Client: One arginine near the end of the target's chain meets two of the binder's helices. The target is a DUF302 domain-containing protein from Pseudomonadota, or possibly one domain of it: MSGLTIATSELPVKETVDRMVSIVEAQGWHVFARIDHAAHARSKGLTLRPTELILFGNPGIGTRLMQENQLAAIDLPMKALAWEDERGEVRIAHNSIAWLRQRHGLSDAETLRAINEVLTRVCAGVRGKP

The starting design is a 90-residue minibinder: MKKSSLFLFSKYKDFFAKIFYKLYEKYSKFDKGGLFSASFPEDFAQLVEDNFDLAFSVAADAKNIEEAEEYFESALELLLEALEEYKKAA

How do they fit together?

Consultant: That arginine, Arg127, forms a salt bridge with binder Asp43 and touches binder Tyr86. The binder's second and third helices lie along the target helix leading up to it, and the second also reaches a target strand at Thr5 to Thr8. All structures and outcomes here are computed predictions, with no binding measured.

Client: Each round mutates the best design so far. What does tyrosine in place of Asp50 do?

Consultant: It is expected to reduce affinity sharply. Asp50, in the second helix, hydrogen-bonds to the target's Thr5. With tyrosine the binder has no reliable placement, perhaps because the ring is too bulky beside the strand.

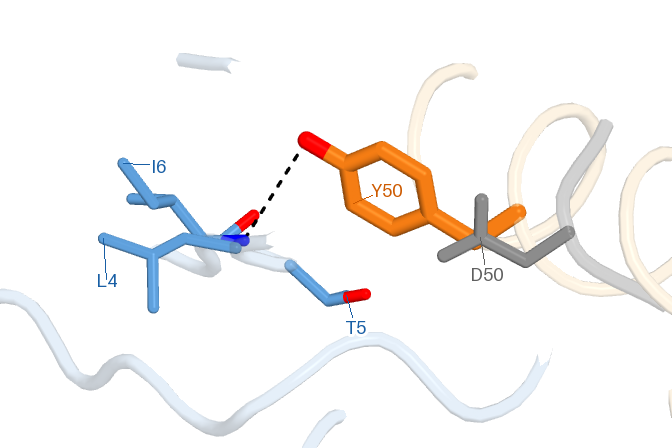
Tyrosine in place of Asp50 near Leu4, Thr5 and Ile6, with the old side chain gray, the new one orange and target residues blue. Dashes in these pictures mark polar contacts in a single prediction; a bond that most other predictions lack is treated as absent in the text.

Client: And serine in place of Asp50?

Consultant: Predicted affinity is about the same, so Asp50 stays. Serine keeps the bond to the target's Thr5, suggesting that a small polar group suffices without a charge.

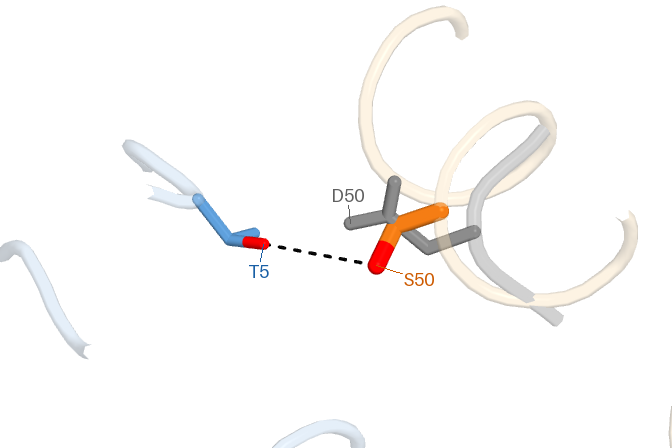
Serine in place of Asp50, beside target Thr5.

Client: What about asparagine in place of Leu47, in the same helix?

Consultant: Predicted affinity is far lower. Leucine rests against the target's Thr120, while the mutant finds no dependable binding position. Burying a polar amide there is probably costly.

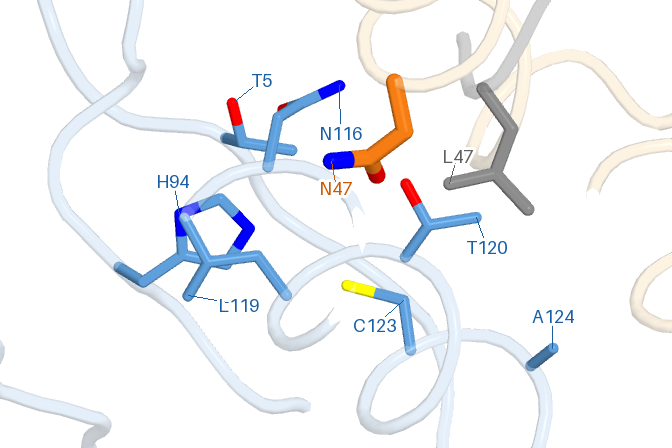
Asparagine in place of Leu47, with target residues including Leu119, Thr120 and Cys123.

Client: How does glutamine in place of Pro41 fare?

Consultant: It is expected to enhance affinity greatly, and is carried forward. Neither residue holds a steady contact with the target. Elsewhere, binder Ser39 gains a hydrogen bond to the target's Arg127, and binder Asp61 loses its salt bridge to Arg101. Removing the rigid proline may let the start of the second helix settle differently.

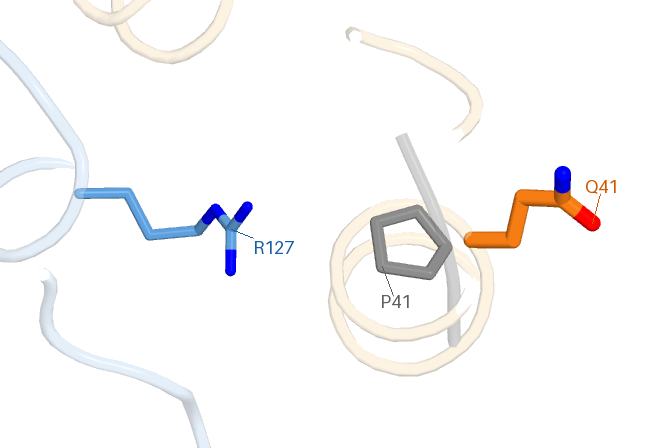
Glutamine in place of Pro41, shown with target Arg127.

Client: In the third helix, what about isoleucine in place of Leu78?

Consultant: Predicted affinity is much lower. Leucine lies across the target's Glu117, Thr120 and Arg121; isoleucine misses Arg121 here, though the second helix gains contacts. Branching close to the backbone may fit this surface less well.

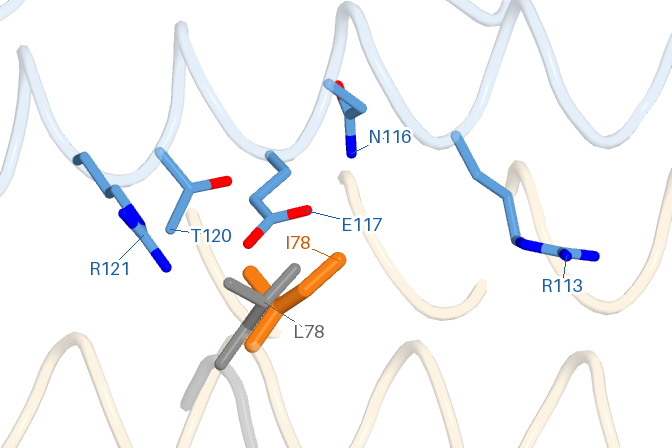
Isoleucine in place of Leu78, near target Glu117, Thr120 and Arg121.

Client: And threonine in place of Tyr71?

Consultant: That is expected to reduce affinity substantially. The ring covers the target's Ala109 and Arg113. Threonine hydrogen-bonds to Arg113 instead, and binder Ser74 loses its own bond to that arginine. A small polar contact seems a poor substitute for broad packing.

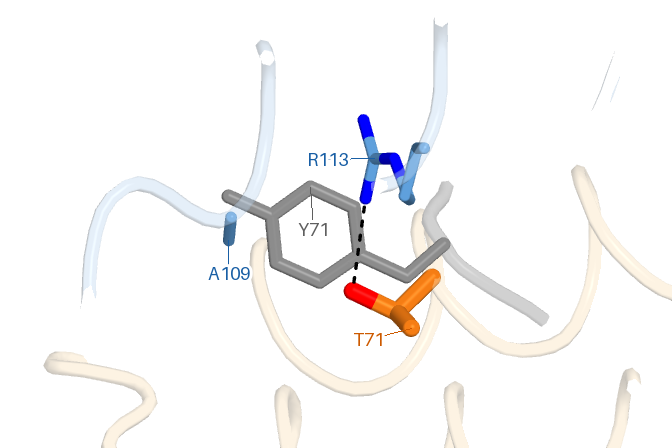
Threonine in place of Tyr71, with target Ala109 and Arg113.

Client: What happens with aspartate in place of Ser74?

Consultant: Predicted affinity hardly moves, and Ser74 remains. The hydrogen bond to the target's Arg113 becomes a salt bridge, while binder Glu85 loses touch with Ala124. The cost of pulling water away from the charges may offset their attraction.

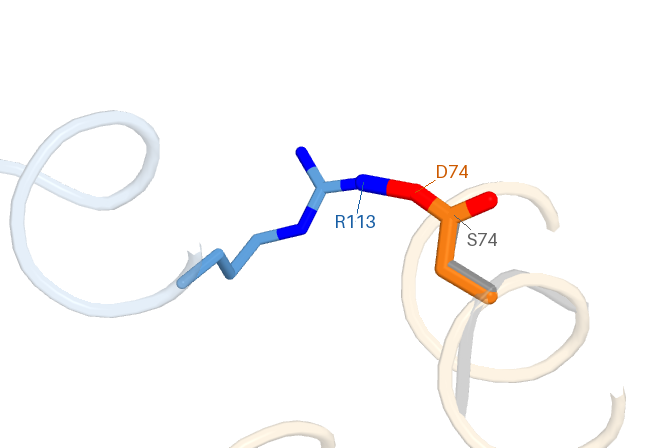
Aspartate in place of Ser74, beside target Arg113.

Client: What about methionine in place of Phe40?

Consultant: Predicted affinity is higher, so Met40 joins Gln41 in the best design so far. Both side chains lean on the target's Arg127, but flexible methionine may fit it more closely. Binder Ser39 also gains contact with the target's Thr8, and binder Ser57 a backbone hydrogen bond with Arg101.

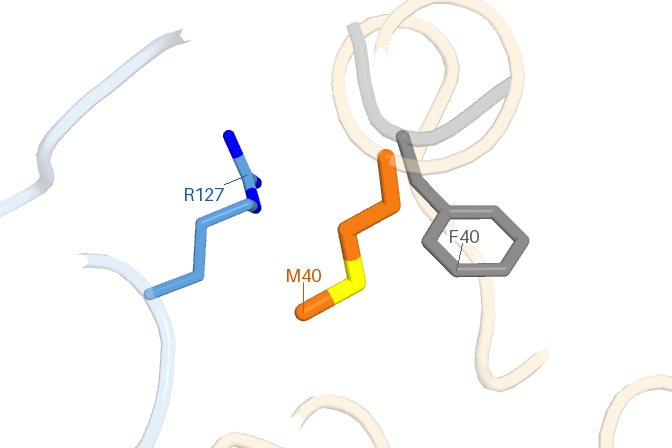
Methionine in place of Phe40, next to target Arg127.

Client: And glutamate in place of Tyr86, in the third helix?

Consultant: It is expected to reduce affinity severely. Tyrosine sits against the target's Ala124 and Arg127, and with glutamate no convincing complex emerges. An opposite charge apparently cannot replace the ring's surface.

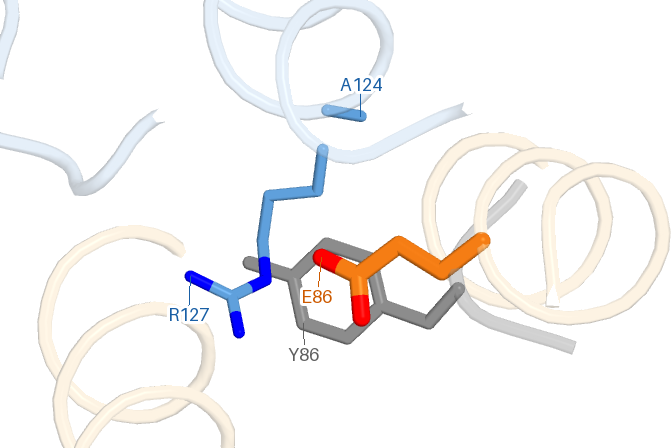
Glutamate in place of Tyr86, with target Ala124 and Arg127.

Client: How about histidine in place of Tyr86?

Consultant: Predicted affinity is far lower here too. Histidine only grazes the target's Ala124 and Arg127, so its ring is probably too small and polar.

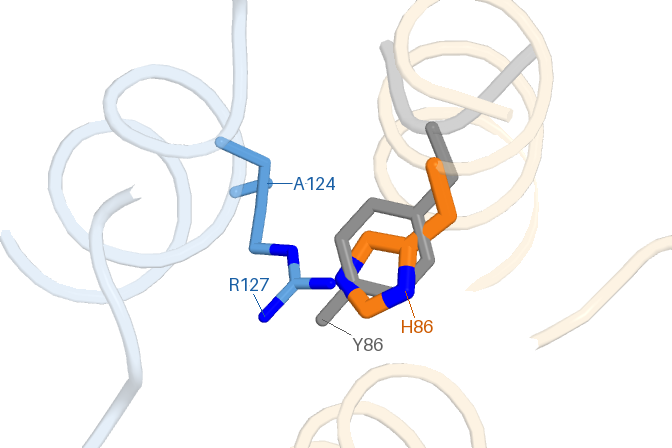
Histidine in place of Tyr86, with target Ala124 and Arg127.

Client: What does asparagine in place of Leu54 do?

Consultant: A large drop in affinity is predicted. From the second helix, leucine nestles among the target's Ile97, Leu112, Arg113 and Asn116. Asparagine retains only Asn116, and binder Ser74 loses its bond to Arg113. This patch appears to need a hydrophobic side chain.

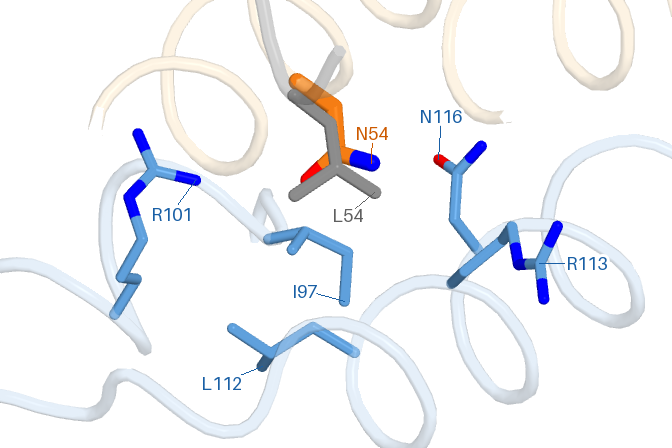
Asparagine in place of Leu54, among target Ile97, Arg101, Leu112, Arg113 and Asn116.

Client: And serine in place of Ala89, at the binder's tail?

Consultant: Predicted affinity is essentially unchanged, so alanine stays. Either residue just brushes the target's Arg127, Gly128 and Lys129, likely leaving a hydroxyl little to do.

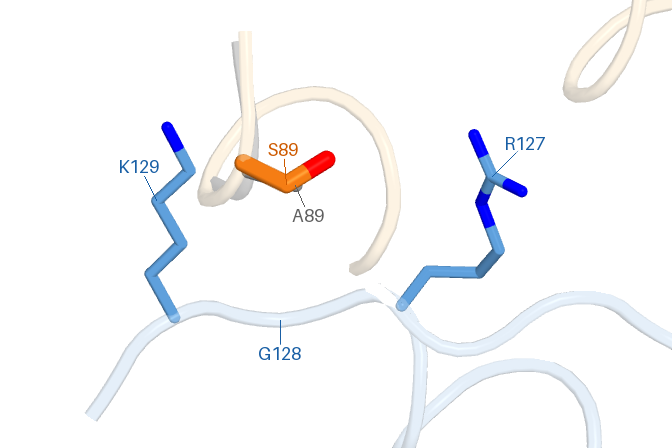
Serine in place of Ala89, near target Arg127, Gly128 and Lys129.

Client: What about leucine in place of Ala82?

Consultant: It is expected to reduce affinity greatly. Alanine scarcely reaches the target's Ala124, whereas leucine presses on both it and Thr120. However, binder Glu85 loses contact with Ala124, and binder Ser39 with Thr8. The added bulk may wedge the helices apart.

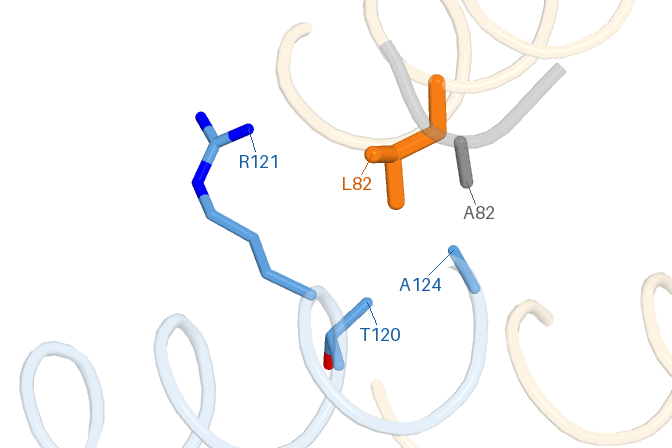
Leucine in place of Ala82, with target Thr120, Arg121 and Ala124.

Client: With Met40 present, how does aspartate in place of Ser74 fare?

Consultant: Once more, predicted affinity holds level and serine is kept. A salt bridge to the target's Arg113 replaces the hydrogen bond, this time with no losses elsewhere, so either polar partner seems adequate.

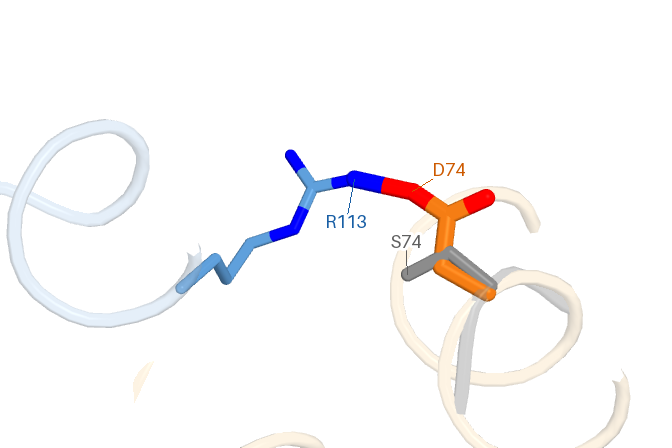
Aspartate in place of Ser74 in the Met40 design, beside target Arg113.

Client: And phenylalanine in place of Tyr86?

Consultant: This is expected to enhance affinity, and it enters the best design so far. The ring still lies on the target's Ala124 and Arg127, although binder Ser39 and Asp43 lose packing against Thr8. Together with glutamate and histidine, this suggests the spot prefers a large nonpolar ring and needs no hydroxyl.

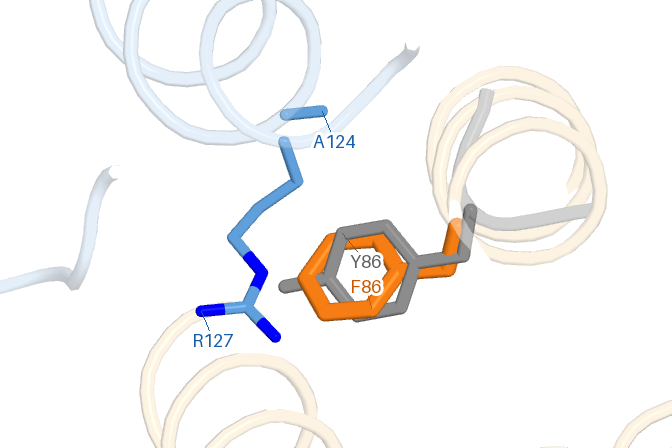
Phenylalanine in place of Tyr86, with target Ala124 and Arg127.

Client: What about isoleucine in place of Glu85?

Consultant: Predicted affinity is lower. Both touch the target's Ala124, and the second helix even gains contacts with the target strand, so the contacts do not explain the loss.

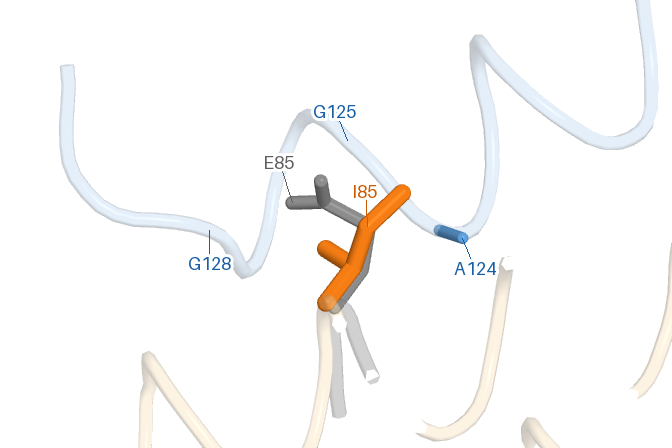
Isoleucine in place of Glu85, near target Ala124, Gly125 and Gly128.

Client: With Phe86 present, what does isoleucine in place of Leu78 do?

Consultant: It is again expected to reduce affinity, though less steeply. This time isoleucine reaches the target's Glu117, Thr120 and Arg121, just as leucine does. Losing Arg121 therefore cannot be the whole explanation; side-chain shape, or isoleucine's weaker preference for helices, may matter.

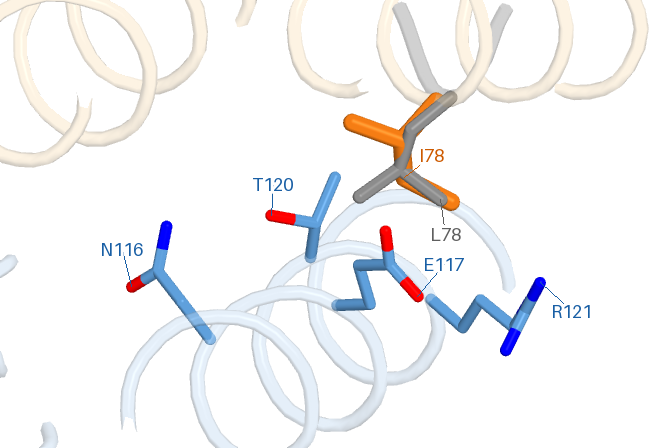
Isoleucine in place of Leu78 in the Phe86 design, with target Asn116, Glu117, Thr120 and Arg121.

Client: Which design is best overall?

Consultant: The one carrying Met40, Gln41 and Phe86. Its interface is confidently modelled, and its predicted affinity is far higher than at the start: MKKSSLFLFSKYKDFFAKIFYKLYEKYSKFDKGGLFSASMQEDFAQLVEDNFDLAFSVAADAKNIEEAEEYFESALELLLEALEEFKKAA

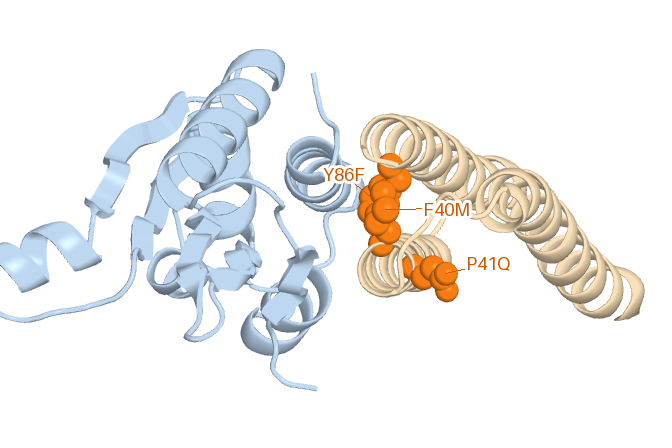
The final complex, with the target pale blue, the binder pale orange and the side chains that differ from the start as orange spheres.

Client: So what does this target want from a binder?

Consultant: The predictions favor hydrophobic packing along its helix: binder Leu47 on Thr120, Leu54 by Ile97 and Leu112, Tyr71 over Ala109 and Arg113, and Leu78 across Glu117, Thr120 and Arg121. Around the target's Arg127, they favor binder Met40 and Phe86, with glutamine rather than proline at 41.

Small polar residues suit binder positions 50 and 74, charged or not. Binder Asp43 pairs with the target's Thr8 and Arg127, Asn51 with Asn116 and Thr120, and Glu81 with Arg121, though no round tests their importance.

The predictions argue against bulk at binder positions 50 and 82, isoleucine at 78 or 85, and smaller polar replacements at 47, 54, 71 and 86.